Antibody design against a Pseudomonas Rap1a/Tai family immunity protein

Target, a Rap1a/Tai family immunity protein from Pseudomonas: MRSMRFAGGLVLASLCASAHGAFFSGHDLQQLLREIRQGRPLTAGQMQALGYVQGVYDANAGLLFCSQEGVDAGEVVQTVNAYLLTHLQMLDQPASVGLTAAFIARWPCRRQH

Starting antibody Fv (each chain numbered sequentially, with H: and L: marking heavy and light residues and target residues unprefixed): VH: EVQLVESGGGLVQPGGSLRLSCAASGFTNGLPDDSWVRQAPGKGLEWVSVIEFDGSINYADSVKGRFTISRHNSKNTLYLQMNSLRAEDTAVYYCARITNSEHVWGQGTTVTVSS VL: DIVMTQSPSFLSASVGDRVTITCRASQGIDDDLAWYQQKPGKAPKLLIYAASHLQSGVPSRFSGSGSGTEFTLTISSLQPEDFATYYCQQNDENPPWTFGQGTKLEIK

The two are predicted to dock like this:
Amino acid sequence: MRSMRFAGGLVLASLCASAHGAFFSGHDLQQLLREIRQGRPLTAGQMQALGYVQGVYDANAGLLFCSQEGVDAGEVVQTVNAYLLTHLQMLDQPASVGLTAAFIARWPCRRQH
Amino acid sequence: EVQLVESGGGLVQPGGSLRLSCAASGFTNGLPDDSWVRQAPGKGLEWVSVIEFDGSINYADSVKGRFTISRHNSKNTLYLQMNSLRAEDTAVYYCARITNSEHVWGQGTTVTVSS
Amino acid sequence: DIVMTQSPSFLSASVGDRVTITCRASQGIDDDLAWYQQKPGKAPKLLIYAASHLQSGVPSRFSGSGSGTEFTLTISSLQPEDFATYYCQQNDENPPWTFGQGTKLEIK
């Protein structure tokens, strides 16, 4: 009944999420970002989530993806939200995995000679 | 600290067009909803349009099809393109930016639609 | 559209009075209601957000209450600088985010 591929996948995914000290799963990050309402103060969890997203963006911009000038926090959050809705497998990973994938998909670095 | 400054108001004939600008300064990175709100002489506040942080756009029924909101984040500027203007569009137009920490209005720009 | 109805439209009061202004929504809006103060020739100023939370820098004599469809702004002891027009606005999940018609508060 139980597939080795399924069991192996779960073990690898769990090890990556747990062993690397991830602060957020994709699930936790998605929930915190979706609950933000303008006109109300951010909760402590929401501030941490935005800081995490910005940290992953800043650490990898120009290295793993090539964003344009003028990209703001709203566009970054929208990019993450849209990507996670269409890539449900990222929700069980550390949030940084889905974020990095989202940024690469949105702002690919193209080789231009 | 955040400041908003509207510009582009003036006198225009019915059926004419006008473009309002709202320049934002002093904002840190955030998730802004940017709105236009108007107030006819001696009347109350009327919500006109919004562009939300995620780019979602909505209009009051009274202006749909005639007004277009846009935002250029590299210039930190909000716009309202007003076409097919009518006498009832005469008002002071305010821009407002609402985030999770800031709630800021400009001082308004006056639009007068008169023959 | 959600219709916001304020009462009264006009209110005359003296310095030191307790003043109450009400706002009714045509459908439930939970606590998604803001109160603004506007003085002549000036932009509106936020007083209360989320029905009951005082905006930073607003005097503690201002308070808000209510949820669902009925909301109240209270000024516990009216000061000379409080003579203005007051507006409620709903900001329920989806726009349009409509205003009440306003309440003009005048010196008696």
């Amino acid at each position: 009944m139980r597939s080795m591929r399924f069991a192996g996948g779960l073990v690898l995914a769990s090890l990556c999420a747990s062993a690397h000290g991830a602060f957020f799963s994709g699930h936790d990050l998605q929930q915190l970002l979706r609950e933000i309402r303008q006109g109300r103060p951010l909760t402590a969890g929401q501030m941490q989530a935005l800081g995490y997203v910005q940290g992953v963006y800043d650490a990898n911009a120009g290295l793993l993806f090539c964003s344009q000038e003028g990209v703001d926090a709203g566009e970054v959050v929208q990019t993450v939200n849209a990507y996670l809705l269409t890539h449900l497998q990222m929700l069980d990973q550390p949030a940084s995995v889905g974020l990095t994938a989202a940024f690469i998909a949105r702002w690919p670095c193209r080789r231009q000679h | 600290e955040v400041q908003l400054v509207e510009s582009g108001g003036g006198l225009v004939q019915p059926g004419g067009s006008l473009r309002l600008s709202c320049a934002a300064s002093g904002f840190t990175n955030g998730l802004p909803d940017d709105s236009w709100v108007r107030q006819a002489p001696g009347k109350g506040l009327e919500w006109v349009s919004v562009i939300e942080f995620d780019g979602s756009i909505n209009y009051a029924d009274s202006v749909k099809g005639r007004f277009t909101i846009s935002r250029h984040n590299s210039k930190n500027t909000l716009y309202l393109q007003m076409n097919s203007l009518r006498a009832e569009d005469t008002a002071v137009y305010y821009c407002a930016r609402i985030t999770n920490s800031e709630h800021v209005w400009g001082q308004g720009t006056t639009v007068t639609v008169s023959s | 559209d959600i219709v916001m109805t304020q009462s009264p439209s006009f209110l005359s009061a003296s310095v030191g009075d307790r003043v109450t202004i009400t706002c009714r929504a045509s459908q439930g809006i939970d606590d998604d209601l803001a109160w603004y103060q506007q003085k002549p020739g000036k932009a509106p100023k936020l007083l209360i957000y989320a029905a009951s939370h005082l905006q930073s820098g607003v005097p503690s004599r201002f308070s808000g209450s209510g949820s669902g469809t009925e909301f109240t702004l209270t000024i516990s002891s009216l000061q000379p600088e409080d003579f203005a027009t007051y507006y409620c606005q709903q900001n329920d999940e989806n726009p349009p985010w409509t205003f009440g018609q306003g309440t003009k508060l005048e010196i008696k």

All structures and binding outcomes here are computational predictions, not assay results.

The first round tried H:G30A + H:F53R + L:A50G + L:N91K, and the modelled interface deteriorated sharply. No reliable pose emerged. H:F53 had rested against target Q38 and V77, where a charged arginine may fit poorly. The starting sequence remained the working design.

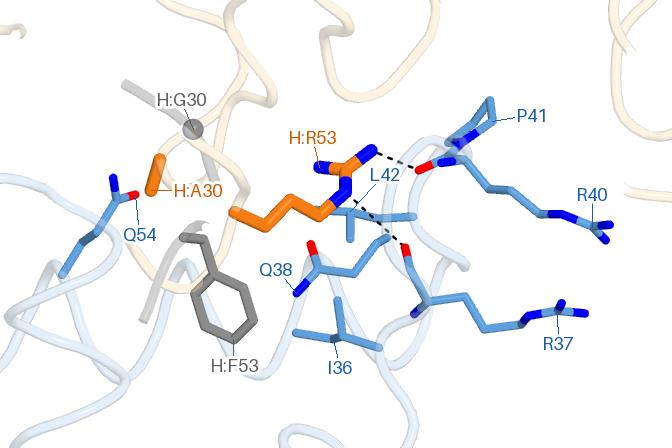
H:F53R and H:G30A with target I36, Q38 and R40 (old side chains gray, new ones orange, target residues blue). Throughout, dashed lines are the polar contacts of just the one model drawn; only those that persist from model to model count as bonds in the text.

L:D31Y + L:D32G + L:Y49L + L:N91L also caused a severe deterioration, leaving the placement uncertain. Both aspartates had formed salt bridges with R40, and L:Y49 had touched P41. Removing the negative charge around that arginine was a plausible cause.

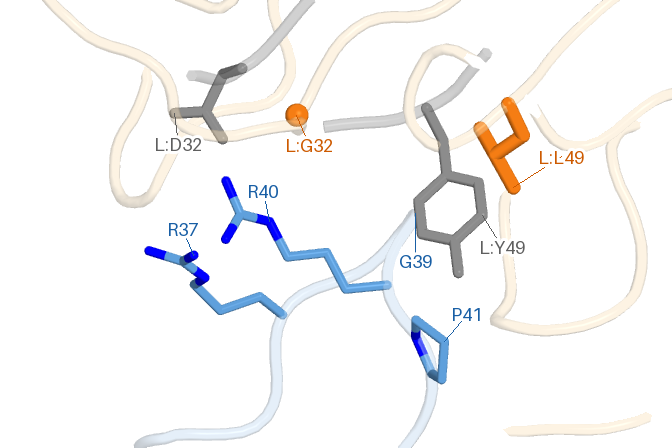
L:Y49L and L:D32G with target R37, R40 and P41.

With H:G30N + H:I98L + H:T99G + L:Y49F, the modelled interface deteriorated. H:I98 had contacted Q38, H:T99 had bonded backbone to backbone with G39, and L:Y49 had met P41. Without a dependable pose, the cause stayed unclear.

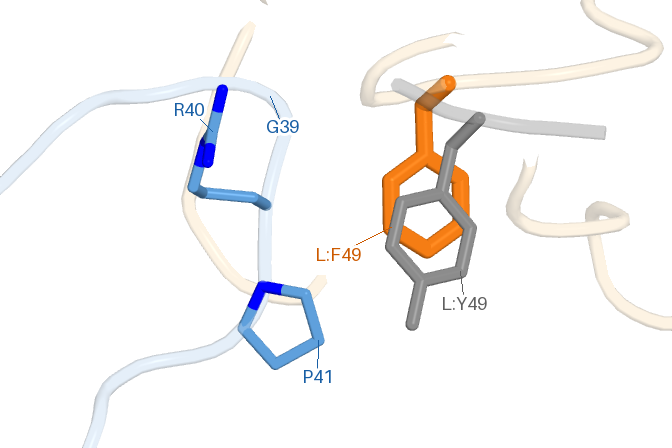
L:Y49F with target G39, R40 and P41.

H:N29D + H:F53Y + H:S56R + L:A50P improved the modelled interface and became the working design. H:Y53 kept the V77 contact, reached I36 and hydrogen-bonded to the L33 backbone, suggesting that this site suits a ring with a polar tip. H:R56 bonded to the R34 backbone despite their like charges, L:P50 sat more closely against R40, and H:D54 moved from Q78 to N81. H:D29 made no steady contact. The gain could not be assigned to any one substitution.

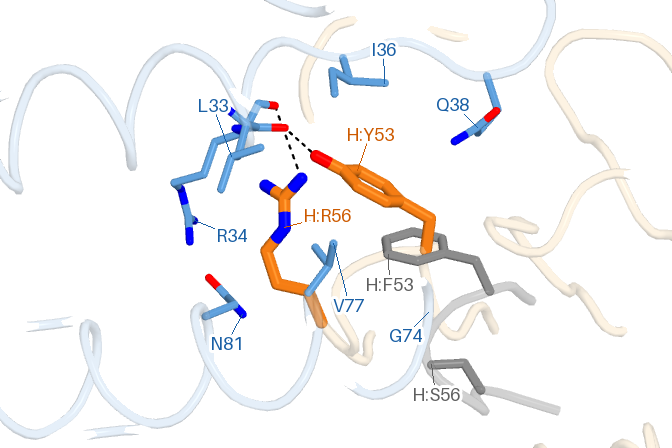
H:F53Y and H:S56R with target L33, R34, I36 and V77.

The modelled interface improved with H:G30Q + H:E52N + H:I98T + L:E93D, which were carried forward. H:Q30 retained the backbone bond to G74 that glycine had been making, while adding a D72 contact and a hydrogen bond to the A73 backbone. L:D93 formed a salt bridge with R37, which the longer glutamate had only grazed. H:T98 preserved the Q38 contact, and H:N52 stayed clear of the target. The added polar bonds may explain the gain.

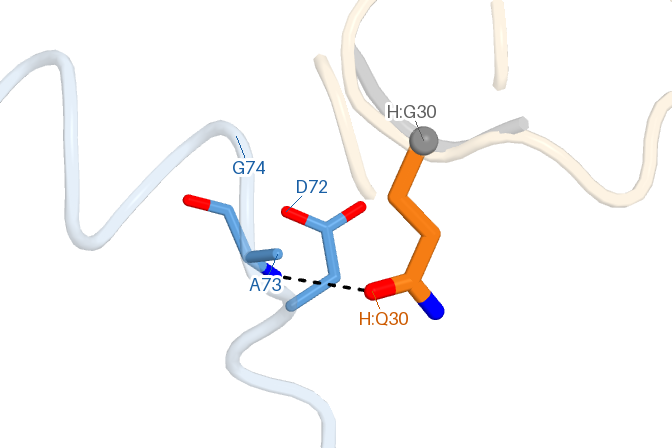
H:G30Q with target D72, A73 and G74.

H:L31V + H:D33S + H:Y53R + H:T98G brought a steep deterioration. The pose shifted, and H:R53 lay against L42, away from the tyrosine's partners. The shorter H:V31 lost leucine's close fit against target L50, A73 and V77. Smaller residues at H:33 and H:98 largely released Q38, probably loosening the middle of the interface.

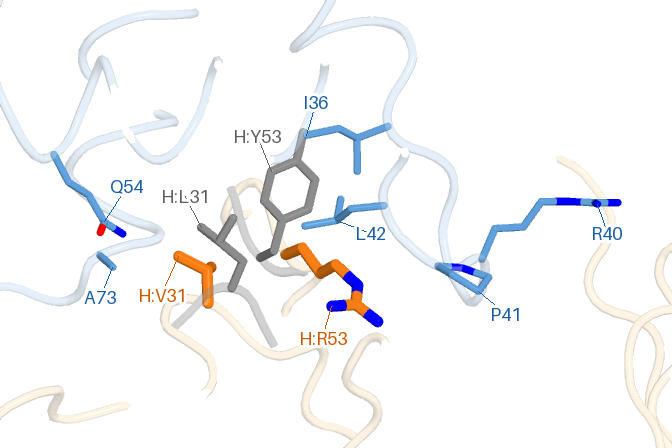
H:Y53R and H:L31V with target I36, L42, Q54 and A73, the old binder laid onto the new pose.

After H:Y53M + H:D54F + L:P50Y + L:D92S, the modelled interface deteriorated badly and had no trustworthy pose. Methionine could not supply tyrosine's hydrogen bond to L33. Bulky rings also replaced the small residues beside N81 and R40, possibly crowding them.

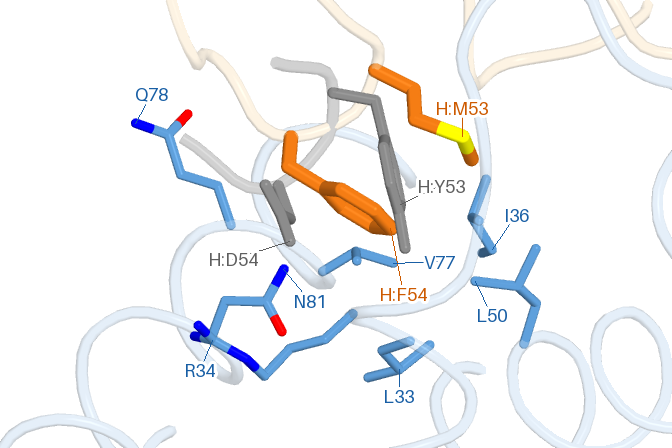
H:Y53M and H:D54F with target L33, I36, V77 and N81.

A large deterioration followed H:Y53S + H:G55A + L:N91I + L:D92N, with the binding position unresolved. Serine has a hydroxyl but is probably too short to span I36 and V77 and reach L33. The set also replaced L:N91, which had a backbone hydrogen bond with R37.

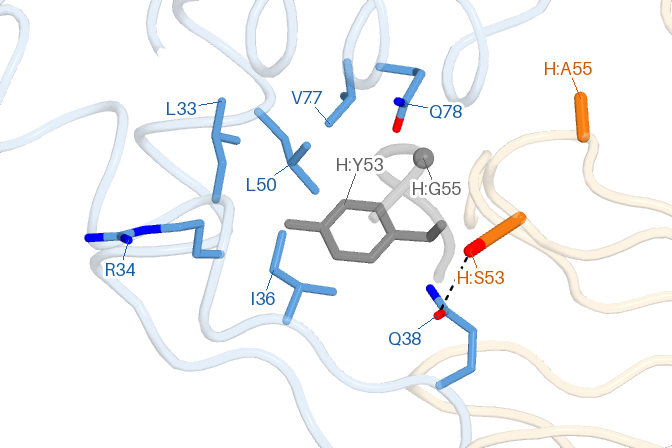
H:Y53S and H:G55A with target L33, I36, V77 and Q78.

H:Y53F + H:D54Y + H:T99I + L:N91D made the modelled interface deteriorate markedly. Restoring phenylalanine removed the hydroxyl that presumably bonded to L33, but the residues contacting N81 and R37 changed too. No convincing pose was available to separate these effects.

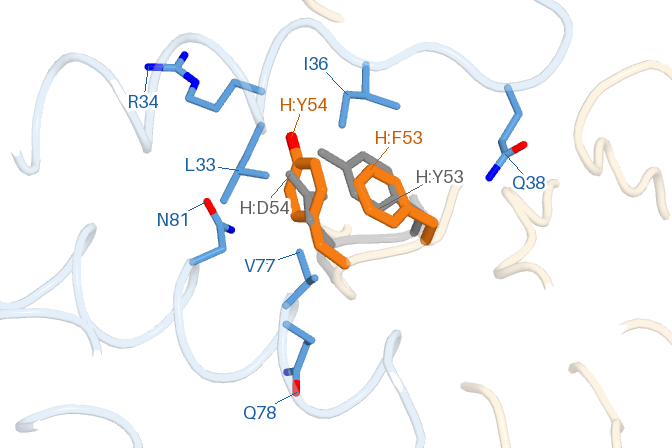
H:Y53F and H:D54Y with target L33, V77 and N81.

With H:L31M + H:Y53I + L:D32Y + L:D92Y, the deterioration was again large. In a shifted pose, H:I53 kept I36 but lost L33 and V77, while H:M31 lost A73 and V77. L:Y32 lay against R37 and R40 without aspartate's salt bridges, suggesting that contact alone could not replace charge pairing.

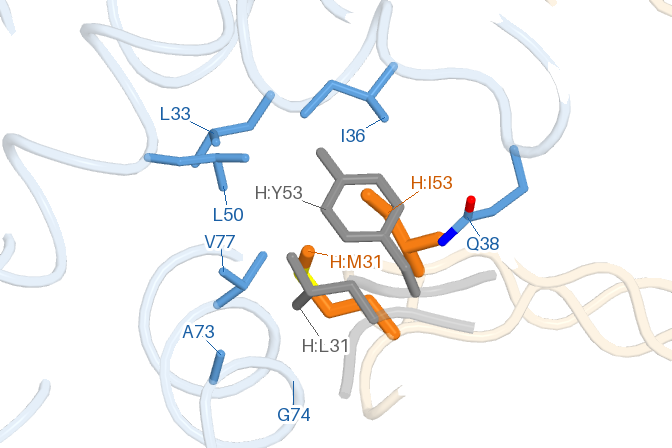
H:Y53I and H:L31M with target L33, I36, A73 and V77.

The modelled interface deteriorated greatly under H:Y53V + H:D54W + H:T99S + L:D92E. H:V53 only skimmed the target, while H:W54 spread over L33, R34, I36, V77 and N81, covering much of the tyrosine's old site without its bond to L33. Neither that coverage nor a backbone bond from H:S99 to G39 was enough to compensate.

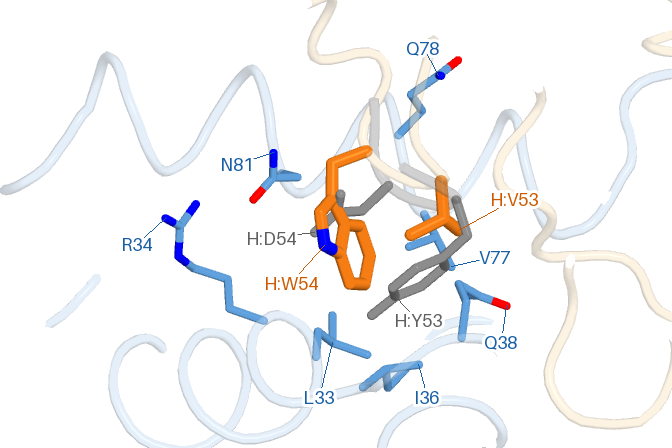
H:D54W and H:Y53V with target L33, I36, V77 and N81.

H:Y53D + H:G55L + H:R56Y + L:Y49R produced a severe deterioration and no credible docking arrangement. Aspartate was probably a poor match for hydrophobic I36 and V77. L:Y49 had been hydrogen-bonding to R40, which would be expected to repel an arginine there.

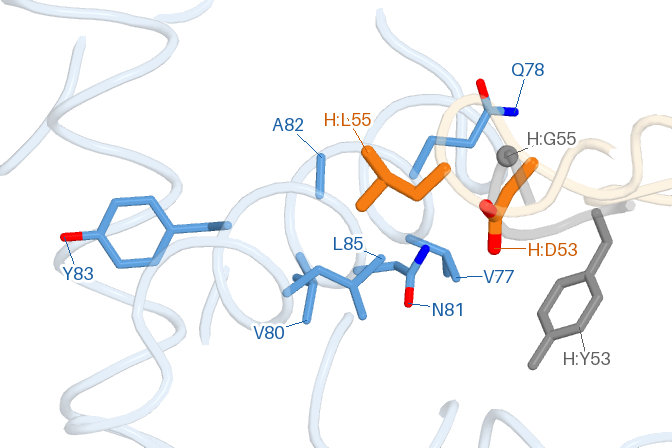
H:Y53D and H:G55L with target V77, Q78 and N81, the variant laid onto the earlier pose.

For H:L31M + H:Y53D + L:Y49E + L:P50A, the modelled interface deteriorated heavily, and the pose was uncertain. Glutamate offered a charge complementary to R40, but the tyrosine and proline rings that had cradled it were gone, as was H:Y53.

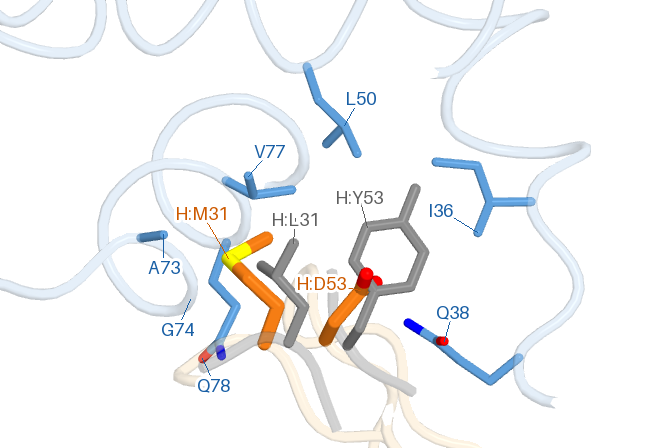
H:Y53D and H:L31M with target I36, A73 and V77, the variant laid onto the earlier pose.

H:Q30G + H:P32S + H:T99G + L:P95Y improved the modelled interface and gave a new working design. The bonds from H:30 disappeared, but H:D29 took over with backbone bonds to A73 and G74. H:L31 gained G74 while losing target L50 and its bond to Q38. H:G99 bonded to the G39 backbone, which threonine had by then only brushed, and L:Y95 made no steady contact. Added flexibility may have let the heavy loops align their backbones with the target, though H:T99G had also appeared in the unsuccessful third round.

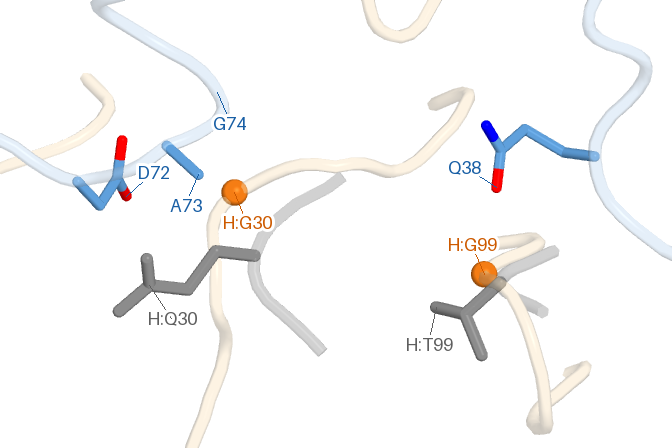
H:Q30G and H:T99G with target Q38, D72, A73 and G74.

H:G30K + H:Y53M + H:D54S + L:D32G led to a pronounced deterioration. As the pose shifted, H:M53 retained only I36, H:S54 traded N81 for Q78, and H:D29 lost its backbone bonds. Glycine at L:32 removed the salt bridges to R37 and R40, so both chains gave up likely anchors.

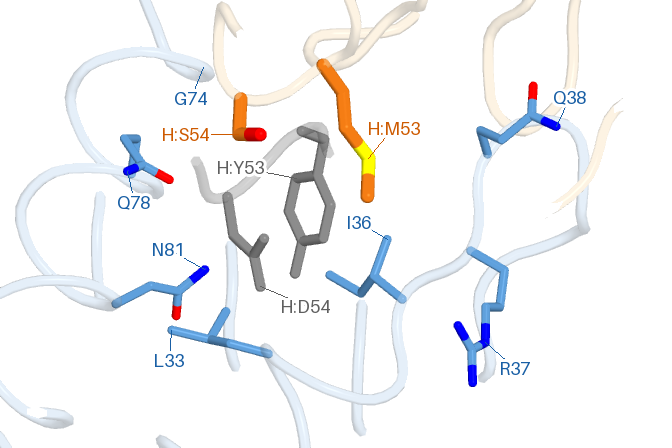
H:Y53M and H:D54S with target L33, I36, Q78 and N81.

The modelled interface deteriorated sharply with H:Y53Q + L:P50D + L:N91Q + L:D93E. The antibody adopted a different pose, with H:Q53 bonding to the R40 backbone and touching L42. L:Q91 switched from R37 to R40, and L:D50 made no steady contact despite its complementary charge.

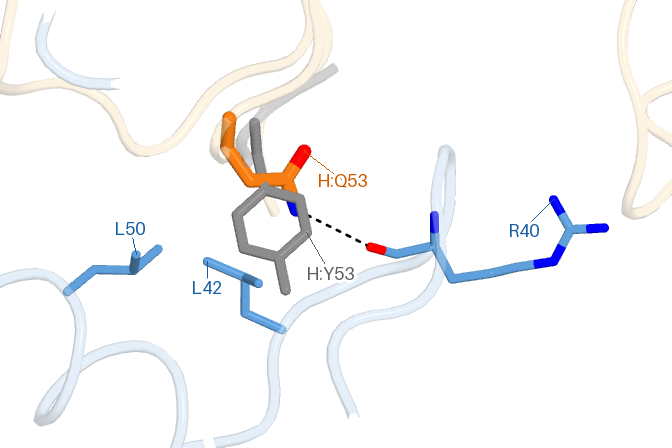
H:Y53Q with target R40, L42 and L50, the old binder laid onto the new pose.

With H:D29Y + H:D54T + H:T98H + L:Y49E, the modelled interface deteriorated steeply and no firm pose was found. H:Y53 was intact but evidently insufficient, once the residues meeting A73, G74, N81, Q38 and R40 had been replaced together.

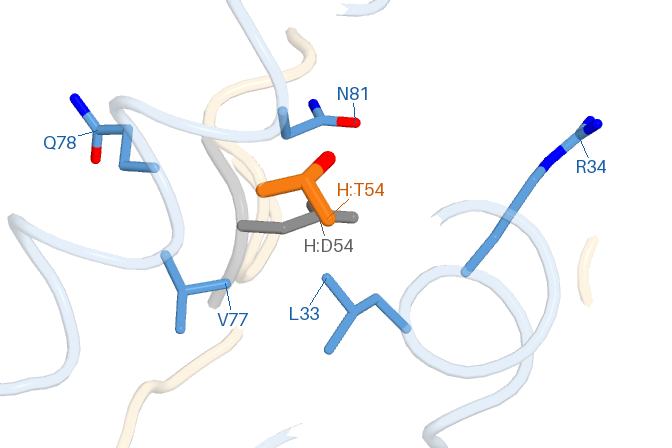
H:D54T with target Q78 and N81, the variant laid onto the earlier pose.

The best design overall came from round 14, with a confidently modelled interface far better than the starting one. It carried H:N29D + H:P32S + H:E52N + H:F53Y + H:S56R + H:I98T + H:T99G + L:A50P + L:E93D + L:P95Y.

Its sequence: VH: EVQLVESGGGLVQPGGSLRLSCAASGFTDGLSDDSWVRQAPGKGLEWVSVINYDGRINYADSVKGRFTISRHNSKNTLYLQMNSLRAEDTAVYYCARTGNSEHVWGQGTTVTVSS VL: DIVMTQSPSFLSASVGDRVTITCRASQGIDDDLAWYQQKPGKAPKLLIYPASHLQSGVPSRFSGSGSGTEFTLTISSLQPEDFATYYCQQNDDNYPWTFGQGTKLEIK

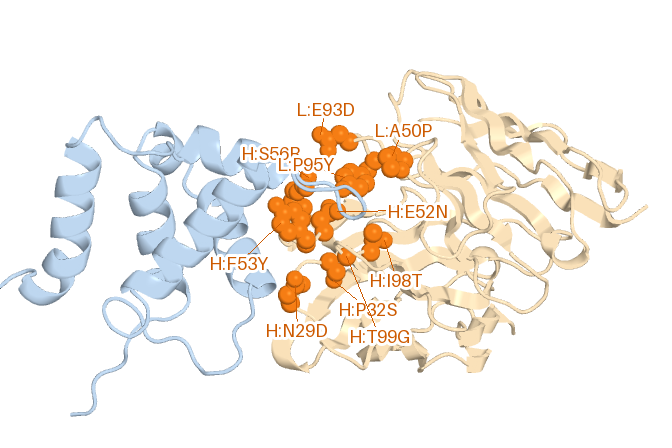
The final complex, with the target pale blue, the binder pale orange and side chains differing from the start as orange spheres.

Because substitutions always came in groups, the lessons for individual positions are inferences. The predictions favor tyrosine at H:53, lying against I36, Q38 and V77 and bonding to the L33 backbone, with leucine at H:31 covering A73, G74 and V77. Around target R37 and R40, they favor aspartates at L:31 and L:32, the rings of L:Y49 and L:P50, and asparagine at L:91. Compact polar side chains suit H:33 and H:98 beside Q38, and aspartate suits H:54 beside N81. Backbone bonds from H:D29 to A73 and G74, and from H:G99 to G39, complete the fit, perhaps helped by flexible loops.

The predictions argue against replacing H:Y53, putting large aromatics at H:54, removing the negative charge at L:32, or exchanging L:Y49 or L:P50 for a charged residue. Every set containing such a change made the modelled interface deteriorate sharply.